The target is the ribonuclease P protein component from Pseudomonadota.

Target sequence: MVISKKIYHSSYSSIFFDDDSPDLKLKIVVKKKDYSLAVQRNKIKRWIREIFNKNLLNNGYVVVVRSGFLETGFKNISSDFQTALDNFVKGR

Starting nanobody, numbered sequentially along the chain: QVQLQESGGGLVQAGGSLRLSCAASGYTGIIDLMGWYRQAPGKEREFVAAIWDFGLTFYADSVKGRFTISRDNAKNTVYLQMNSLKPEDTAVYYCAAGDLDDDDMDYWGQGTQVTVSS

A model of the two together, with the target as the first chain:
Amino acid sequence: MVISKKIYHSSYSSIFFDDDSPDLKLKIVVKKKDYSLAVQRNKIKRWIREIFNKNLLNNGYVVVVRSGFLETGFKNISSDFQTALDNFVKGR
Amino acid sequence: QVQLQESGGGLVQAGGSLRLSCAASGYTGIIDLMGWYRQAPGKEREFVAAIWDFGLTFYADSVKGRFTISRDNAKNTVYLQMNSLKPEDTAVYYCAAGDLDDDDMDYWGQGTQVTVSS
Repeated sequence: MVISKKIYHSSYSSIFFDDDSPDLKLKIVVKKKDYSLAVQRNKIKRWIREIFNKNLLNNGYVVVVRSGFLETGFKNISSDFQTALDNFVKGR
Repeated sequence: QVQLQESGGGLVQAGGSLRLSCAASGYTGIIDLMGWYRQAPGKEREFVAAIWDFGLTFYADSVKGRFTISRDNAKNTVYLQMNSLKPEDTAVYYCAAGDLDDDDMDYWGQGTQVTVSS
């Protein structure tokens, strides 16, 4: 049993491609229950935009952020996301 | 304790429609992910559809175009509109809910029988 749109999953984040809205701009979901400070949420969004911009990816992707994201650190997240995005793009 | 209560199951002829509902109680806030699974006699439970609180939906290939999932966040209630029903849709339908997008949902309903006659 697998949710078919999931590209990446870990304790701190998931990445989906929305086949129904492939032209919609990158959506980043960071909930106040996980990060109550706006400065934290804005930092998370900047990190994710950086990763996607480096890969020339934007439209159709949805990134869901959970607790532990900032603590994992940009280098580790970038590596994890890069591997998953490479696999998804190549497997198309 | 979080409890999920399904309703709307029943007997319908092939080509017909049913609408399932599932209300969650005992949860503080909006449940992140809600969905439906089904199990026919002698088969493993299979995924049908799920919807995130922000509106992203997932469907099994076997139901795409025929089933539509929706939710009311204020009521923590999920709906499954089932159109163009086939005998192979006959199963017990389970409501499920969770805070994560993994395959093992945290909460499960008791199930509601859907029977599609030919």

All structures and binding outcomes here are computed predictions, not measurements.

The first mutant is Asp32Gln/Asp101Trp. In the starting design, our initial reference, Asp32 of CDR1 forms salt bridges with target Lys31 and Lys33, while Asp101 of CDR3 engages target Lys6, His9, Ser14, Phe16 and Arg66. Taken as a pair, the mutations may well loosen binding. No reliable complex emerges. Removing two negative charges from beside basic residues is a plausible cause, though their effects cannot be separated.

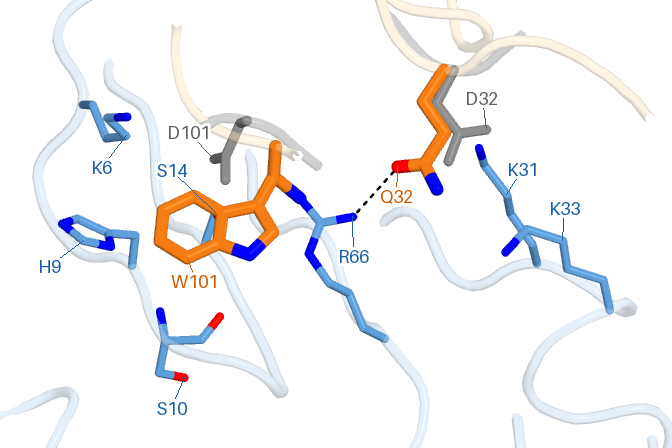
Asp32Gln/Asp101Trp near target Lys6, His9, Lys31, Lys33 and Arg66, with old side chains gray, new ones orange and target residues blue. In every panel, a dashed line is a polar contact in that particular model; only those that persist from model to model count as bonds in the text.

Asp32Trp changes only the CDR1 partner of target Lys31 and Lys33. Should this mutation be made, recognition is predicted to deteriorate. The mutant has no dependable pose. The indole cannot form salt bridges, and apparently gains too little in exchange in these surroundings.

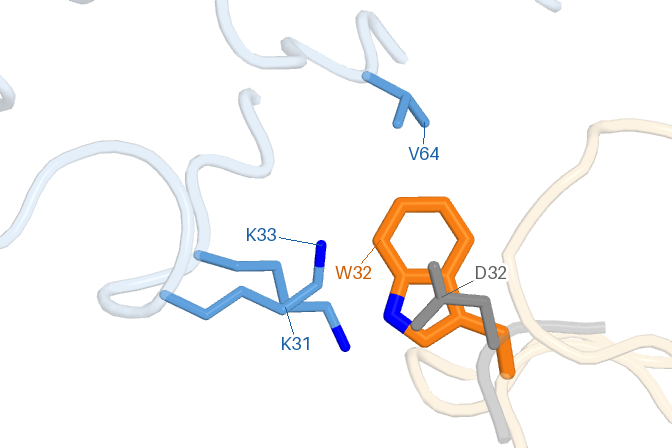
Asp32Trp with target Lys31, Lys33 and Val64.

Thr57Ser removes a methyl group from a CDR2 residue that only grazes target Lys5. In a word, the prediction is worse. The binding mode becomes uncertain, which so marginal a contact does not explain. The branched threonine may help hold the local backbone in shape.

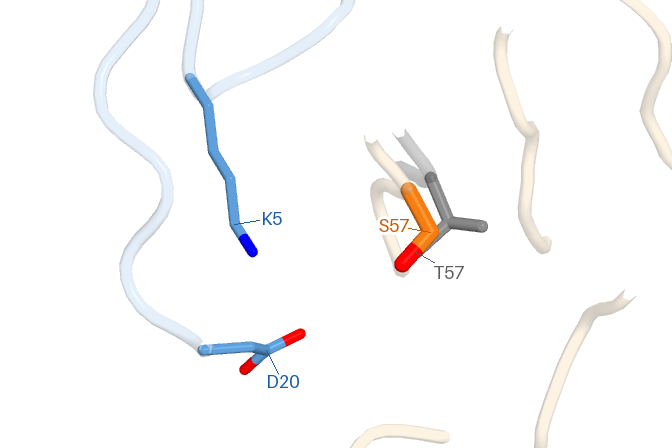
Thr57Ser with target Lys5 and Asp20.

Phe58Asp alters the next CDR2 residue, whose ring lies against target Ile3, Lys5 and Phe16. Against the reference, it likely loses on binding. No convincing placement is found. Despite the nearby lysine, this patch is largely nonpolar, and a carboxylate would probably shed water there with little compensation.

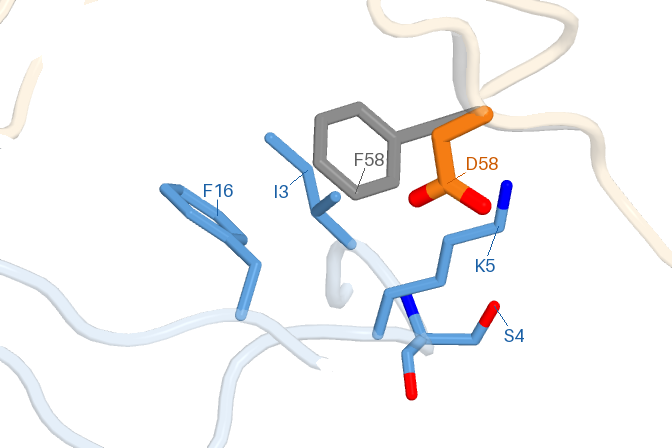
Phe58Asp, laid onto the earlier pose, with target Ile3, Ser4, Lys5 and Phe16.

Consider Asp53Asn, at a CDR2 position that pairs with target Lys31. Relative to the reference, predicted affinity is lowered, and the pose is unresolved. Asparagine keeps the shape of aspartate without its charge, which suggests that the salt bridge matters at this stage.

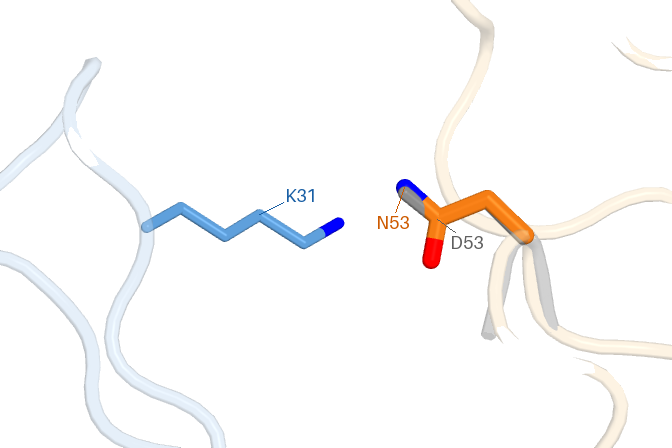
Asp53Asn, laid onto the earlier pose, with target Lys31.

Asp102Pro replaces a CDR3 residue that merely brushes target Lys6. All told, the mutant is predicted to bind more strongly, and it becomes the reference. Proline rests on target Ile3 and Phe16. Elsewhere, binder Phe54 reaches target Lys27, and binder Leu100 reaches target His9 and Val64. In return, binder Asp101 gives up its bonds to target Ser14 and Arg66, and binder Leu56 leaves target Phe16. An underused charge has become a nonpolar ring, which probably adds useful packing and may also stiffen the loop.

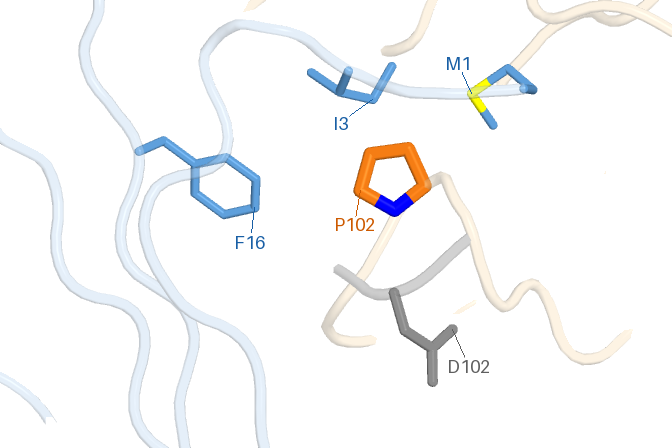
Asp102Pro, with the old binder laid onto the new pose, beside target Met1, Ile3 and Phe16.

Asp32Phe returns to the CDR1 aspartate, which now bridges to target Arg66 as well as Lys31 and Lys33. Taken alone, this mutation may well make binding far weaker. The complex cannot be modelled with confidence. As with tryptophan, an aromatic ring by itself seems a poor exchange for these ionic contacts.

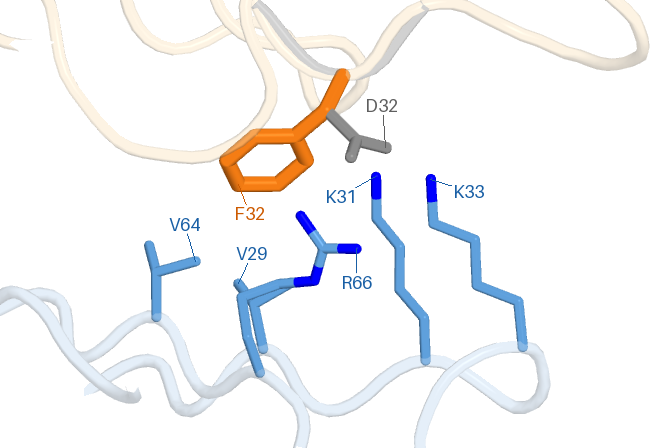
Asp32Phe, laid onto the earlier pose, with target Val29, Lys31, Lys33, Val64 and Arg66.

Asp32Phe/Phe58Leu combines that substitution with a smaller hydrophobe at the position covering target Ile3, Lys5 and Phe16. Should both be made, recognition is expected to deteriorate sharply. Again there is no trustworthy pose. Since Asp32Phe alone does comparable damage, little can be concluded about the leucine.

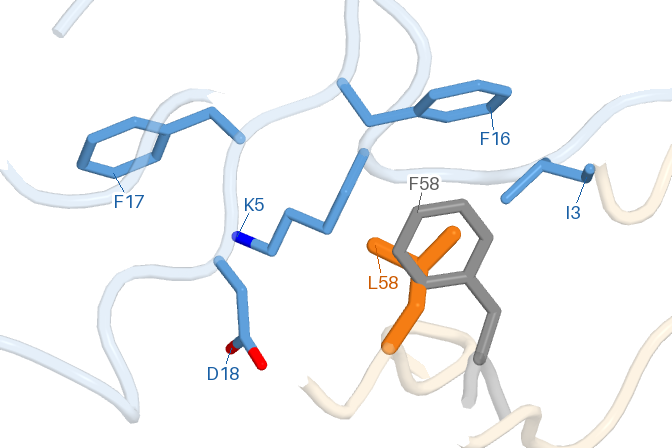
Phe58Leu with target Ile3, Lys5, Phe16, Phe17 and Asp18.

Trp52Tyr shrinks a CDR2 aromatic residue that sits on target Phe16 and Val64. The computed verdict, in a word, is worse. Tyrosine retains Phe16 but not Val64. Binder Leu100 also loses Val64, and binder Pro102 withdraws from Phe16 as binder Leu56 returns to it. The smaller ring seems to leave the target's hydrophobic strand surface less well covered in this background.

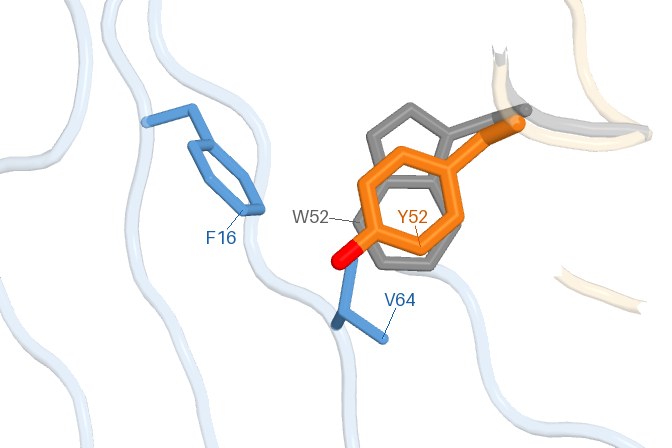
Trp52Tyr with target Phe16 and Val64.

Asp32Phe/Leu100Phe changes CDR1 and CDR3 together. Asp32 holds its salt bridges to target Lys31, Lys33 and Arg66. Leu100 lies against target His9, Ser13, Ser14, Val64 and Arg66, with a backbone hydrogen bond to Ser14. Against the reference, the pair likely wins on binding, and it is carried forward.

Binder Phe32 now packs against target Val29, Lys31 and Val64, while Phe100 keeps the leucine's packing partners and adds Tyr12, though the backbone bond is lost. Binder Asp99 takes up a salt bridge to target Lys33 and a backbone hydrogen bond to Lys31, as binder Asp53 releases Lys31. Around target Phe16, binder Leu56 again replaces Pro102. Plausibly the two rings form a joint hydrophobic cover over Val64 while Asp99 assumes some of the ionic role of Asp32. Leu100Phe is never tested alone, so the gain belongs to the pair, which includes a mutation that was harmful by itself.

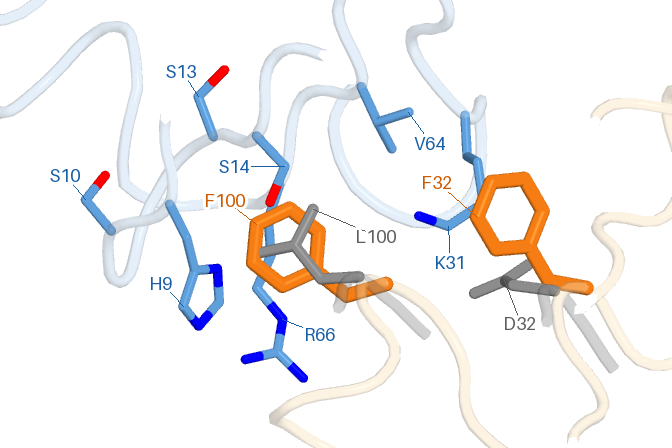
Leu100Phe/Asp32Phe with target His9, Ser13, Ser14, Lys31, Val64 and Arg66.

Consider Asp99Glu, which lengthens the CDR3 residue that bridges to target Lys33 and Arg66 and makes a backbone hydrogen bond to Lys31. Predicted affinity is neither appreciably raised nor lowered, and the reference keeps aspartate. Glutamate preserves the hydrogen bond and the Lys33 bridge, and trades Arg66 for Lys31. These flexible basic side chains seem able to accommodate either length of acid.

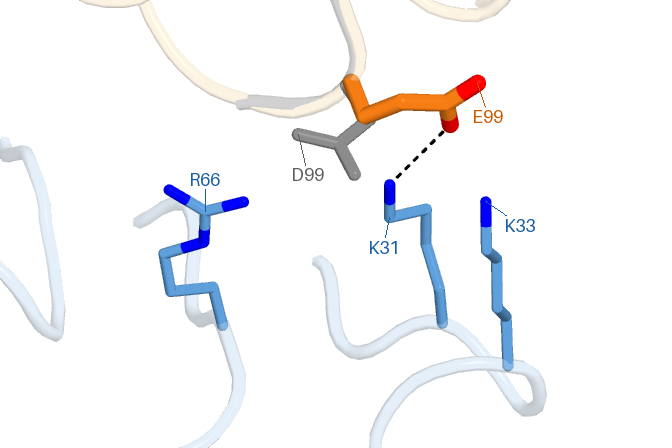
Asp99Glu with target Lys31, Lys33 and Arg66.

Trp52Tyr now enters the background containing Phe32 and Phe100, where the tryptophan contacts only target Phe16. All told, this mutant is predicted to bind more strongly, and it becomes the reference. Tyrosine touches both Phe16 and Val64, the reverse of the earlier result. In both comparisons the favored ring is the one that reaches Val64, so the two phenylalanines may have changed which shape fits this space.

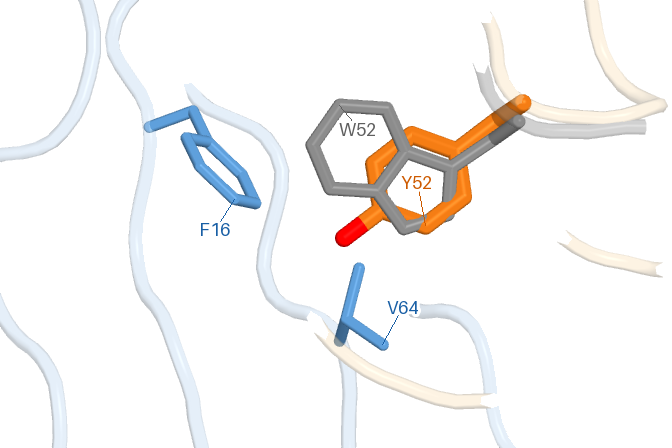
Trp52Tyr with target Phe16 and Val64.

Asp101Thr/Pro102Phe alters adjacent CDR3 residues. Asp101 currently forms a salt bridge with target Lys6 and hydrogen bonds with His9 and Ser14, and Pro102 rests on Ile3. Taken together, the mutations may well leave binding much weaker. Threonine merely packs against His9, with none of the polar bonds. Phenylalanine touches Ile3 and Lys6, but binder Phe58 loses its contact with Ile3. The missing polar network, the loss of proline's rigidity, or both could be responsible.

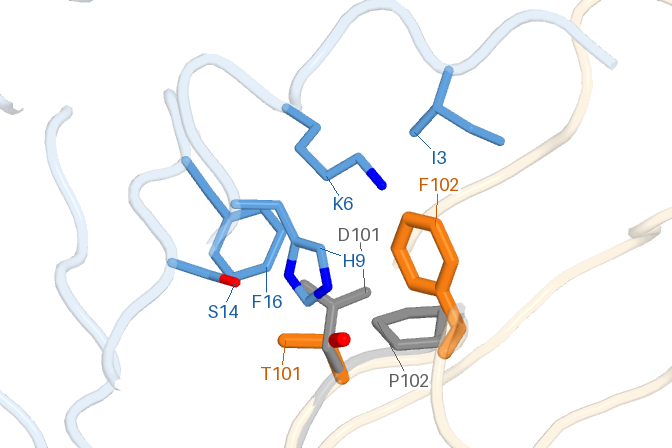
Asp101Thr/Pro102Phe with target Ile3, Lys6, His9, Ser14 and Phe16.

Tyr52Asp puts a short acid in place of the ring on target Phe16 and Val64. Should this mutation be made, recognition is predicted to deteriorate severely. No credible complex is obtained. Aspartate would probably leave a gap and bury a charge against nonpolar side chains, a reminder that a target rich in lysine does not welcome acids everywhere.

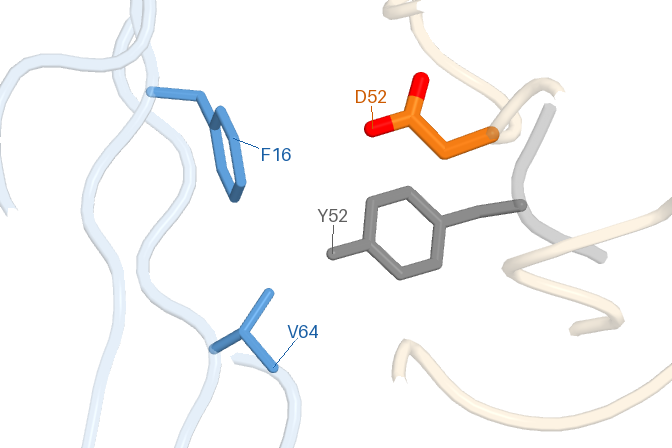
Tyr52Asp with target Phe16 and Val64.

Phe58Ile substitutes a branched aliphatic side chain for the ring over target Ile3, Lys5 and Phe16. In a word, the prediction is neutral, and phenylalanine stays. Isoleucine keeps Ile3 and Phe16 and loses only Lys5. Read alongside Phe58Asp, this suggests that the position needs hydrophobic character more than aromaticity.

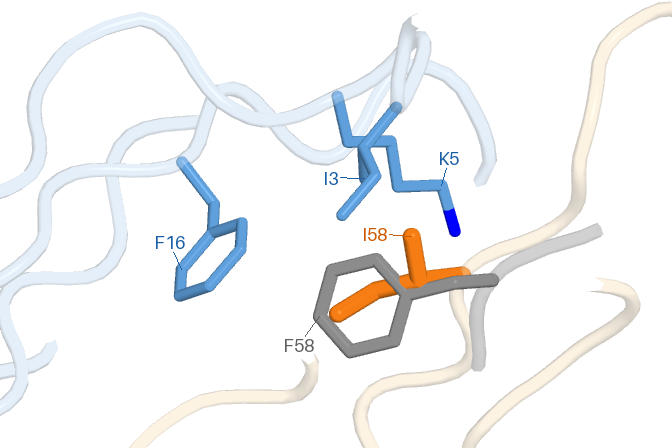
Phe58Ile with target Ile3, Lys5 and Phe16.

Phe32Pro/Tyr52Ile replaces two rings, the first lying on target Val29, Lys31 and Val64, the second on Phe16 and Val64. Against the reference, it likely loses on binding by a wide margin. Its placement on the target is uncertain. Both replacements are nonpolar but smaller, so they may fail to span the surface, and proline may distort CDR1. Neither mutation can be singled out.

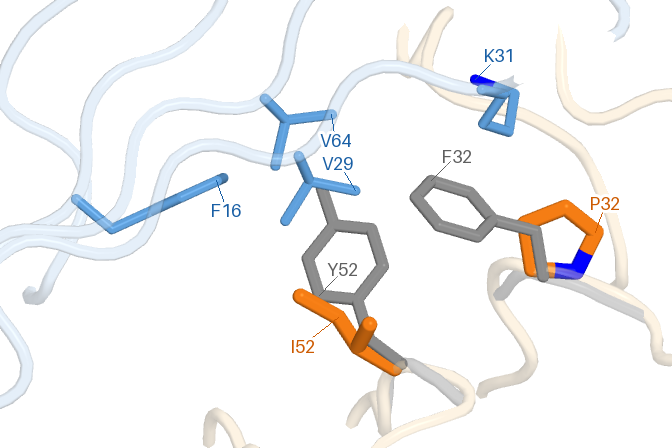
Phe32Pro/Tyr52Ile, laid onto the earlier pose, with target Phe16, Val29, Lys31 and Val64.

Consider Phe54Glu/Tyr59Phe, both in CDR2. Phe54 packs against target Lys27, Val29 and Val62, whereas Tyr59 scarcely meets target Ser4. Predicted affinity is greatly lowered, with no well-defined pose, and the reference stands. Placing a charge against the valines is the more obvious suspect, even with Lys27 nearby, but the lost tyrosine hydroxyl is not tested separately.

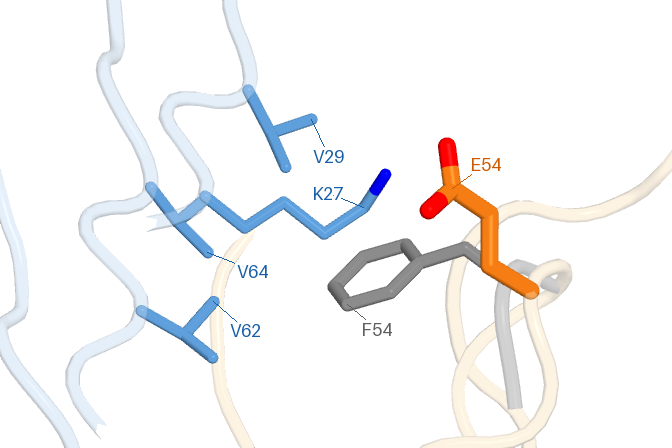
Phe54Glu, laid onto the earlier pose, with target Lys27, Val29, Val62 and Val64.

The best design overall carries Asp32Phe/Trp52Tyr/Leu100Phe/Asp102Pro. It is predicted to bind far better than the starting nanobody, and its interface is modelled with confidence.

Final sequence: QVQLQESGGGLVQAGGSLRLSCAASGYTGIIFLMGWYRQAPGKEREFVAAIYDFGLTFYADSVKGRFTISRDNAKNTVYLQMNSLKPEDTAVYYCAAGDFDPDDMDYWGQGTQVTVSS

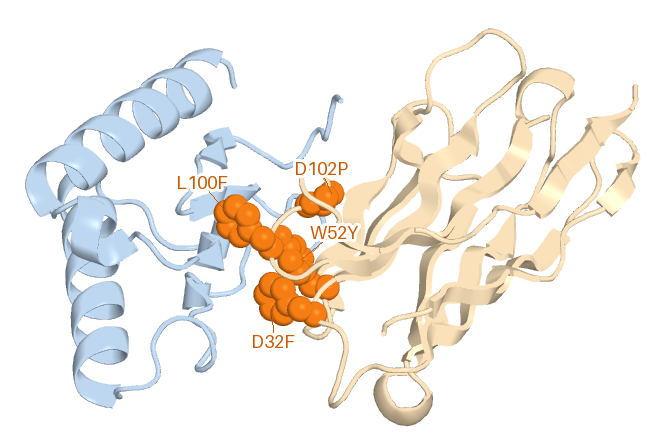
The final complex, with the target pale blue, the binder pale orange and the side chains that differ from the start as orange spheres.

The predictions favor a binder that covers the target's hydrophobic strand residues Phe16, Val29, Val62 and Val64 with aromatic side chains at binder positions 32, 52, 54 and 100. Phe32 is favored only in company with Phe100, and tyrosine surpasses tryptophan at 52 only once both are present. Toward target Ile3, binder position 58 accepts phenylalanine or isoleucine, and position 102 prefers proline to aspartate. Binder Thr57, whose backbone bonds to target Lys5 in the final model, is best retained.

Around this core, the predictions favor acids facing the target's basic loops. Aspartate or glutamate serves at binder position 99 near target Lys31, Lys33 and Arg66, and Asp101 links target Lys6, His9 and Ser14. In the final model, binder Asp103 and Asp104 add salt bridges to target Lys6 and Arg66, although neither was varied. The changes to avoid are acids on the hydrophobic patch, at 52, 58 and probably 54, shrinking the rings at 32 and 52 together, and removing a salt-bridging aspartate with nothing to take over its role.